# Mutating a nanobody against a bacterial RES domain protein

The target was a bacterial RES domain protein, shown here as a sequence that may cover only one of its domains: MLDPDNVPAVGPNERLSRFILTKRHVNQETKLPKADAFVPHPYDELSVTRDLDASEQEVWQAGHDVAQQRSKPLMGRCDVIAASYVGQKLKTVPDPVDGNPNHVNVALWPSDKPQQRLIALEIAAVATFVPTPTADLS

The starting nanobody (VHH), numbered sequentially along the chain as the target is, was: EVQLQESGGGLVQAGGSLRLSCAASGSLDNVLFLGWYRQAPGKQREVVAVINTDGRTLYVDSVKGRFTISRDNAKNTVYLQMNSLKPEDTAVYYCNVEFEGDDGREEWGKGTLVTVSS

Predicted starting complex, target first:
Amino acid sequence: MLDPDNVPAVGPNERLSRFILTKRHVNQETKLPKADAFVPHPYDELSVTRDLDASEQEVWQAGHDVAQQRSKPLMGRCDVIAASYVGQKLKTVPDPVDGNPNHVNVALWPSDKPQQRLIALEIAAVATFVPTPTADLS
Amino acid sequence: EVQLQESGGGLVQAGGSLRLSCAASGSLDNVLFLGWYRQAPGKQREVVAVINTDGRTLYVDSVKGRFTISRDNAKNTVYLQMNSLKPEDTAVYYCNVEFEGDDGREEWGKGTLVTVSS
Repeated sequence: MLDPDNVPAVGPNERLSRFILTKRHVNQETKLPKADAFVPHPYDELSVTRDLDASEQEVWQAGHDVAQQRSKPLMGRCDVIAASYVGQKLKTVPDPVDGNPNHVNVALWPSDKPQQRLIALEIAAVATFVPTPTADLS
Repeated sequence: EVQLQESGGGLVQAGGSLRLSCAASGSLDNVLFLGWYRQAPGKQREVVAVINTDGRTLYVDSVKGRFTISRDNAKNTVYLQMNSLKPEDTAVYYCNVEFEGDDGREEWGKGTLVTVSS
């Protein structure tokens, strides 16, 4: 995990993980992400986690922490490279928070809700869903 | 290739106003984002305000309602109007340009100091 007092700008090829807390954000049969996972409701901000200086275990732990804070299950994550957000004229802003120095805010969304949904659809089309690993069931 | 020069910094009393300017030498035709960042002593550089090519703007919460980013395309200049200044706004302010392309190319100015006295 990054040092919260020294976080670099988000690189264009960085993987940004959107944690999925409801099954409705991913098609359960095809495992394809839905636009709903990327809508910046209600504050016109979208929270993601960057993997710079983070292990896979640390990224998943950040997901579990978010799920616990929301009292929701962690279904998985949707991974998108930062350049995909920038291609929609959105800005990937480092935004470290307590317990997650790797937090990033995807900002500069249009205020028009239908336009937000069209952007979210484009992002979903290039996202990869990764289900939460099955821990220690062996 | 593109060079950025900030101006308009200085010493101002709390409650006062300043207008920062950032003049670009070179073409801004392929710009995605123009922005102002600041770095206070002992702190990391933080975003203050950003404007994209569609004119959409982003402000850090602490400056919303007090600061306004704008651009003048004819002059190749971006501005930051800073009103109701507080001692907490004391920092070196940097202009930044981020360009279109897969490499995330950007340019930074050298910075201008803003000091807000109580």

All structures and changes in binding described here were predicted by a computational model, and none was measured.

Round 1. The mutation V50Y placed a tyrosine in the nanobody's CDR2, where Val50 had packed against Lys91 on a strand of the target. The predicted interface was far worse than that of the parent sequence, meaning the best design so far, and the mutation was dropped. The model could not place the variant on the target with confidence, so there were no new contacts to inspect. A plausible reading is that a space suited to a compact valine had no room for a large aromatic ring.

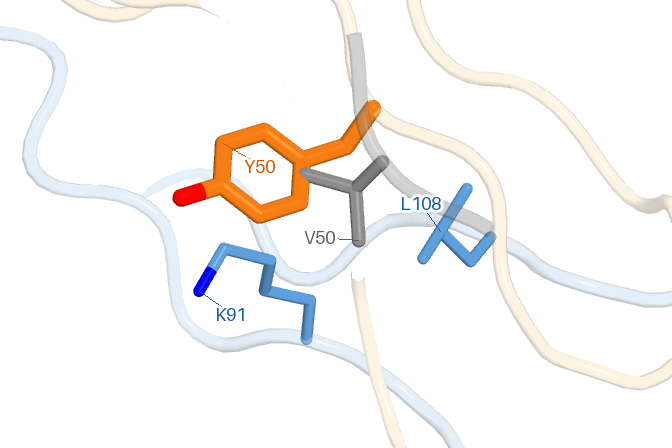
Close-up of V50Y with target Lys91 and Leu108, showing the old side chain in gray, the new one in orange and the target's residues in blue. The close-ups each come from a single predicted structure, whose polar contacts are dashed; the text follows the consensus of the predictions, so the two can differ.

Round 2. D54S exchanged an acidic CDR2 residue for a small, neutral one. Asp54 had formed a salt bridge with Lys89 in a target loop. According to the prediction, the variant bound the target far more weakly than the parent sequence, and it was discarded. No reliable binding mode emerged. Serine can form hydrogen bonds but cannot balance the charge of a lysine, which suggests that negative charge on this part of the nanobody mattered.

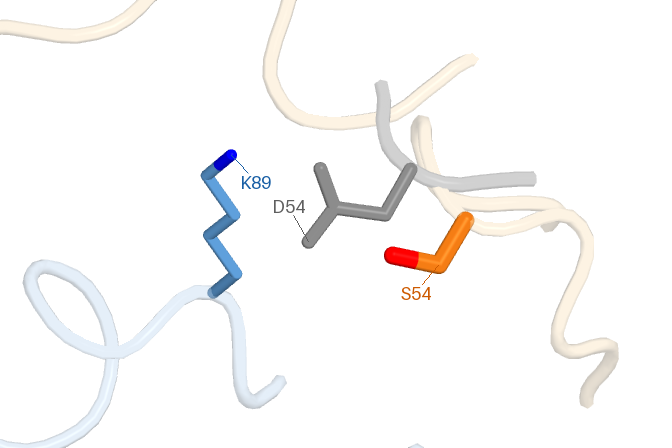
Close-up of D54S with target Lys89.

Round 3. N52K put a long, basic side chain into CDR2 in place of Asn52, which had hydrogen-bonded to the backbone of target Lys89. Predicted binding went down, so Asn52 stayed. The position of this variant on the target was also uncertain. The short amide of asparagine is well suited to meeting a nearby backbone, whereas lysine may have overshot it while bringing a positive charge close to that of target Lys89.

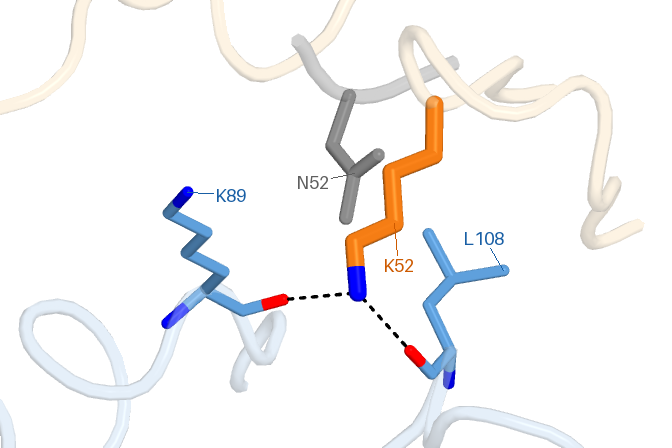
Close-up of N52K with target Lys89 and Leu108.

Round 4. V50I lengthened Val50, the CDR2 residue lying against target Lys91, by one carbon. In this variant, the modelled association with the target was about as strong as in the parent sequence, and the mutation was not adopted. Ile50 still packed against target Lys91, and the nanobody's Arg56 picked up packing against target Leu108. Isoleucine shares valine's branched, nonpolar character, so it probably did the same job against the hydrocarbon stem of the lysine.

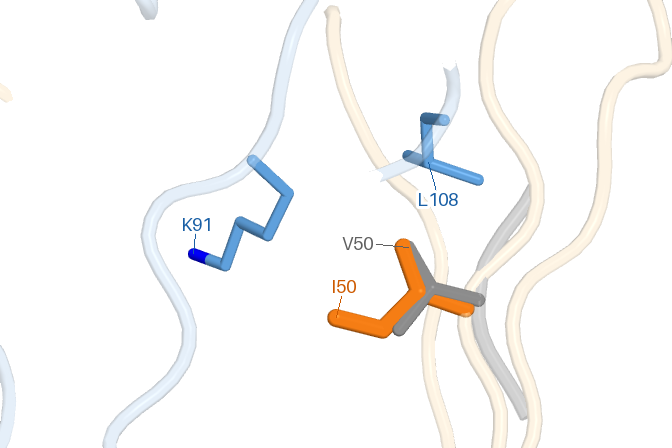
Close-up of V50I with target Lys91 and Leu108.

Round 5. L32A trimmed Leu32 in CDR1, a residue that only grazed Val86 on a target helix. For predicted binding, the mutation was roughly neutral, and the parent sequence was retained. Ala32 made similarly faint contact with target Val86. Elsewhere, the nanobody's Asp54 gained packing against target Lys89, as did its Arg56 against target Leu108. The leucine had apparently contributed too little in this design for its removal to matter.

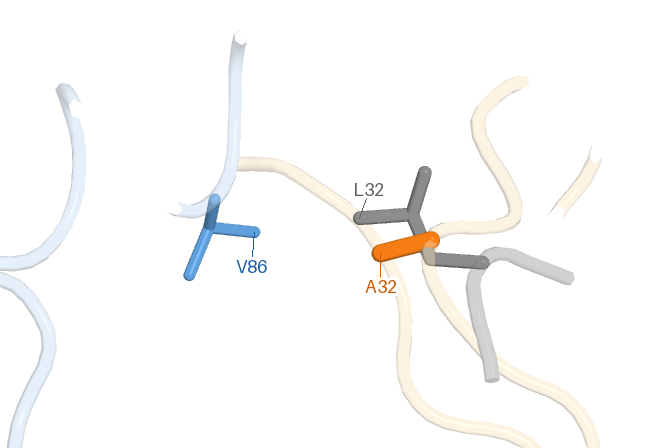
Close-up of L32A with target Val86.

Round 6. T57Y introduced an aromatic ring at Thr57 in CDR2, which had made only marginal contact with target Leu108. The predicted interface was about equal to that of the parent sequence, so threonine remained. Despite its size, Tyr57 still only brushed target Leu108. This side chain probably pointed away from the main contact surface, where extra bulk would neither clash nor find much to pack against.

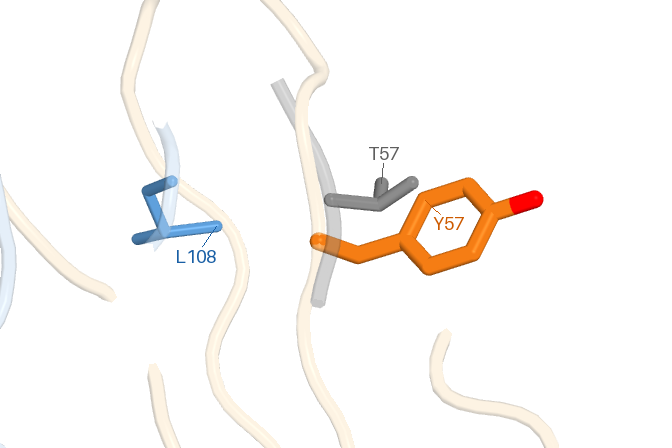
Close-up of T57Y with target Leu108.

Round 7. R56Y replaced Arg56 in CDR2, which had hydrogen-bonded to the backbone of target Lys89 and Leu108 and packed against target Pro110. According to the prediction, the variant bound much as the parent sequence did, and it was not carried forward. Tyr56 gave up both of those hydrogen bonds, but it packed against target Pro110 and Ser111 and formed a hydrogen bond to the Ser111 backbone. Both side chains offer a flat surface and a hydrogen-bond donor, so one set of loop contacts seems to have made up for the other.

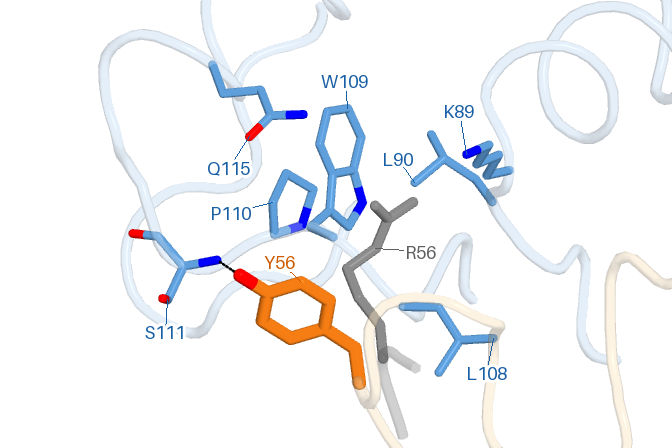
Close-up of R56Y with the target stretches Lys89 to Leu90 and Leu108 to Ser111.

Round 8. L58M swapped a branched hydrophobic side chain in CDR2 for an unbranched one. Leu58 had rested on target Ala107 and Leu108, where a strand runs into a loop. Predicted binding went up, and the variant became the new parent sequence. Met58 packed against the same two residues. The nanobody's Arg56 gained a hydrogen bond to the backbone of target Gln88, while its Asp61 came near the similarly charged target Glu45. The more flexible methionine may have settled better onto this nonpolar patch, although the contacts alone did not clearly explain the gain.

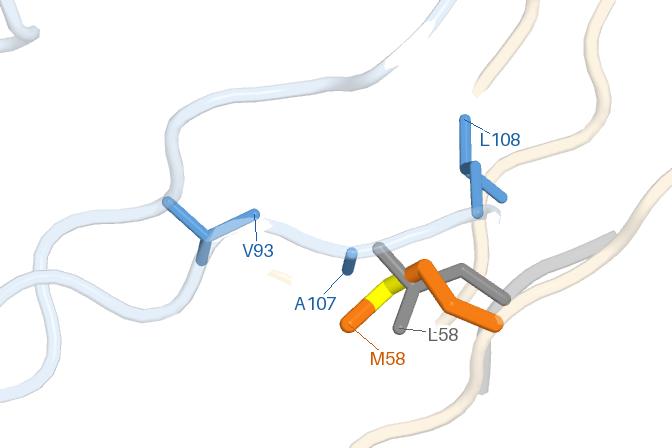
Close-up of L58M with target Val93, Ala107 and Leu108.

Round 9. F33W enlarged the aromatic side chain of Phe33 in CDR1, which had packed against target Lys89, Leu90, Lys91 and Leu108. In this variant, the modelled association was far weaker than in the parent sequence, and the mutation was rejected. Trp33 kept its other partners but lost target Leu108, and the nanobody's Asn52 and Thr53 lost their hydrogen bonds to target Lys89. In the framework, Gln44 traded its hydrogen bond to target Val7 for one to Asn6 and packed against Pro8, while the nanobody's Asp61 approached the like charge of target Asp95. Such scattered changes suggest that the larger ring did not fit a site closely matched to phenylalanine and shifted the whole nanobody.

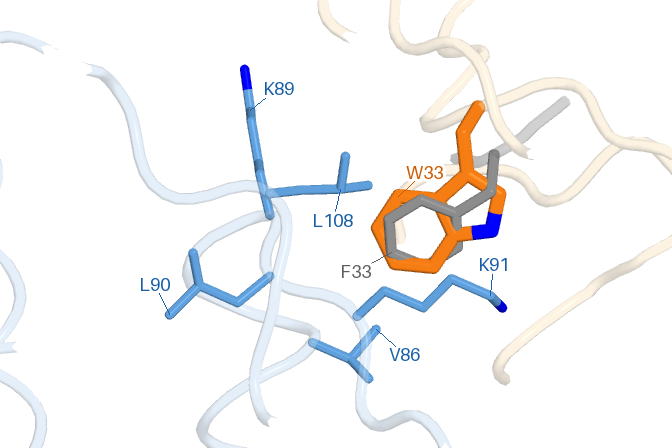
Close-up of F33W with target Val86, Lys89, Leu90, Lys91 and Leu108.

Round 10. V50D put a negative charge at Val50, the CDR2 residue packed against target Lys91. For predicted binding, this was highly detrimental, and valine was kept. The model found no dependable arrangement of the complex. An aspartate beside a lysine can look attractive, but the valine had provided nonpolar packing, and burying a carboxylate there would probably cost more than any charge pairing could repay. Together with the tyrosine and isoleucine results, this pointed to a need for a compact, nonpolar side chain.

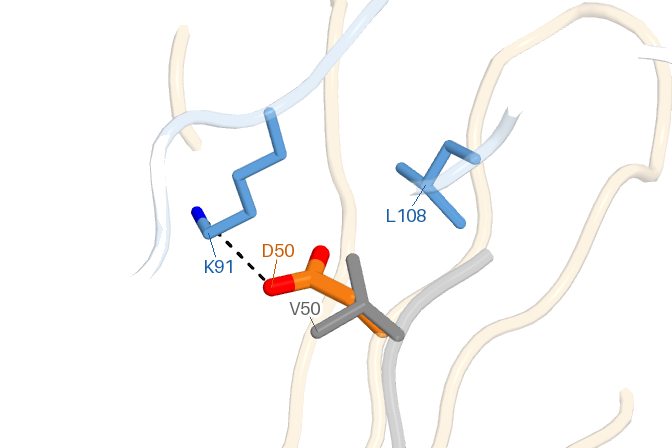
Close-up of V50D with target Lys91 and Leu108.

Round 11. G104F added an aromatic side chain in CDR3, where Gly104 had made no consistent contact with the target. The predicted interface was better than that of the parent sequence, and the mutation was carried forward alongside L58M. Phe104 packed against Pro12 in a target loop and against Ala83 and Val86 on a target helix. The hydrogen bond from the nanobody's Arg56 to target Gln88 disappeared, as did the close approach of its Asp61 to target Glu45. The gain most likely came from covering a hydrophobic patch that glycine, with no side chain, had left unused.

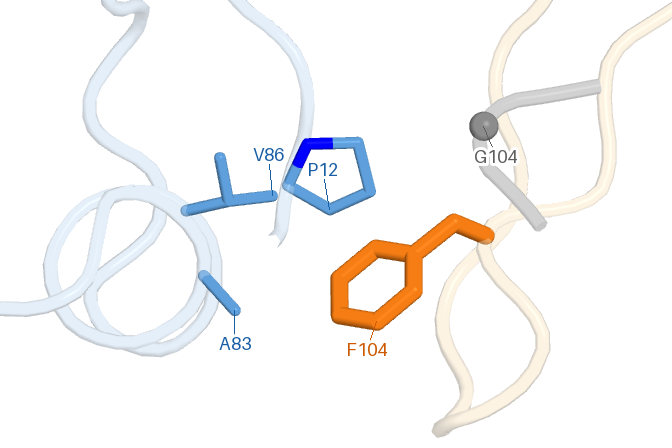
Close-up of G104F with target Pro12, Ala83 and Val86.

Round 12. D54E lengthened the acidic side chain at CDR2 position 54. In the parent sequence at this stage, Asp54 no longer held a steady contact with the target. According to the prediction, the variant bound better, and it became the parent sequence, now carrying D54E/L58M/G104F. Glu54 made no steady contact either. However, the nanobody's Glu100 in CDR3 gained a salt bridge with target Lys89, while its Arg56 lost the hydrogen bond to the target Leu108 backbone. The benefit therefore appeared indirect, and its cause was unclear. Unlike the earlier serine, glutamate preserved the negative charge, which may have helped near a lysine-bearing surface even without direct pairing.

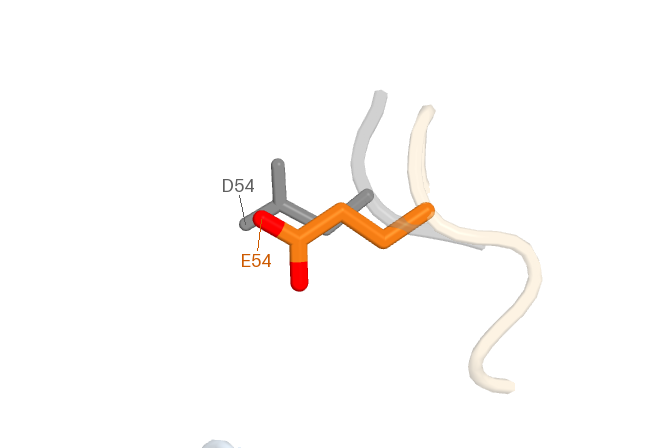
Close-up of D54E, with no target residue near enough to be drawn.

Round 13. F33I replaced the ring of Phe33 in CDR1 with a smaller aliphatic group. The phenylalanine had been in contact with target Lys89, Leu90, Lys91 and Leu108. Predicted binding fell sharply, and the mutation was discarded. Ile33 reached target Lys91 and Leu108 but no longer touched Lys89 or Leu90. Since both a larger and a smaller hydrophobic residue had fared much worse, the site seemed to depend on the size and flat shape of phenylalanine.

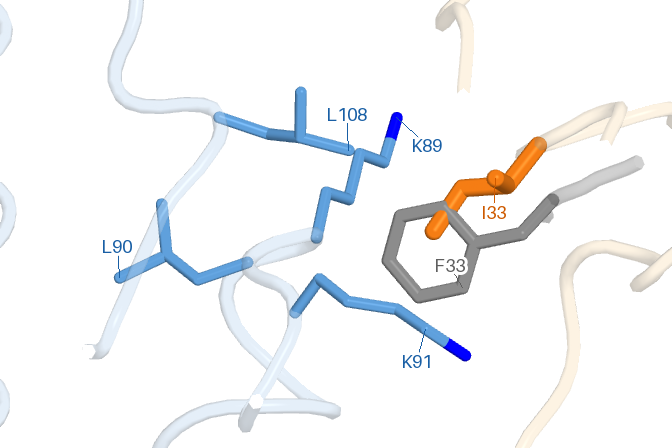
Close-up of F33I with target Lys89, Leu90, Lys91 and Leu108.

Round 14. D29E extended Asp29, a CDR1 residue with no lasting target contact, by one methylene group. In this variant, the modelled association was about as strong as in the parent sequence, which was left unchanged. Glu29 did not engage the target either. With the charge preserved and no partner within reach, the extra length probably had nothing to act on.

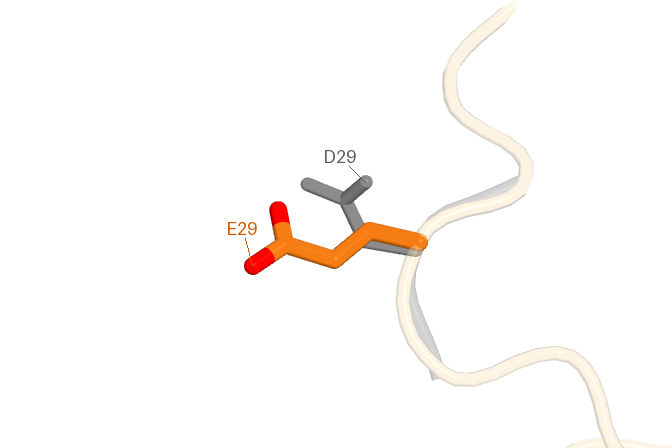
Close-up of D29E, with no target residue near enough to be drawn.

Round 15. F104M substituted a flexible chain for the ring of Phe104 in CDR3, which had packed against target Pro12, Ala83 and Val86. For predicted binding, the mutation was detrimental, so phenylalanine stayed. Met104 still touched target Pro12 and Val86 but lost Ala83. A broad, rigid ring apparently spanned this patch more completely than the narrower methionine could.

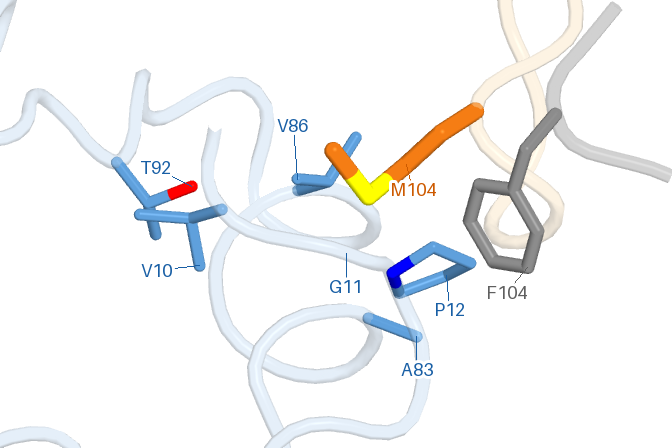
Close-up of F104M with target Pro12, Ala83, Val86 and neighboring residues.

The best design overall was D54E/L58M/G104F. It was predicted to bind far better than the starting nanobody, and its interface was modelled with confidence.

Its sequence was: EVQLQESGGGLVQAGGSLRLSCAASGSLDNVLFLGWYRQAPGKQREVVAVINTEGRTMYVDSVKGRFTISRDNAKNTVYLQMNSLKPEDTAVYYCNVEFEGDDFREEWGKGTLVTVSS

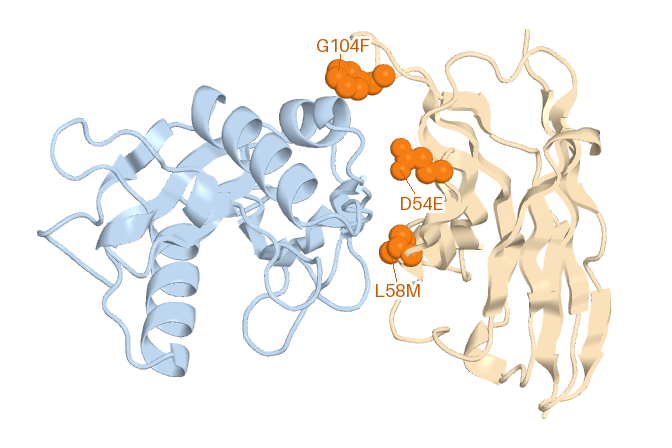
The whole final complex, with the target in pale blue, the nanobody in pale orange and the side chains that differ from the start as orange spheres.

For this target, the predictions favored closely fitted hydrophobic side chains on the surface around target Lys89 to Val93 and Leu108. Nanobody position 33 called for phenylalanine, which lay across target Lys89, Leu90, Lys91 and Leu108. Position 50 needed a compact nonpolar residue, either valine or isoleucine, and in the final model Val50 rested on target Leu108. Methionine was preferred to leucine at position 58, where it ended up against target Val93 and Leu108. A separate patch formed by target Pro12, Ala83 and Val86 was best covered by phenylalanine at nanobody position 104.

The predictions also favored acidic residues around the target's two lysines. In the final model, the nanobody's Glu98 paired with target Lys91 and its Glu100 with target Lys89, although neither was tested by mutation. Position 54 did best with a negative charge, preferably glutamate. Also untested were the framework contacts, in which Tyr37 hydrogen-bonded to target Lys91, and Lys43 and Gln44 engaged the target loop from Asp5 to Pro8. Nanobody position 56 accepted arginine or tyrosine against target Pro110, and positions 29, 32 and 57 tolerated the substitutions tried. The changes to avoid, according to the predictions, were a larger or smaller side chain at nanobody position 33, a bulky ring or a charge at 50, lysine at 52, loss of the acid at 54, and a narrower side chain at 104.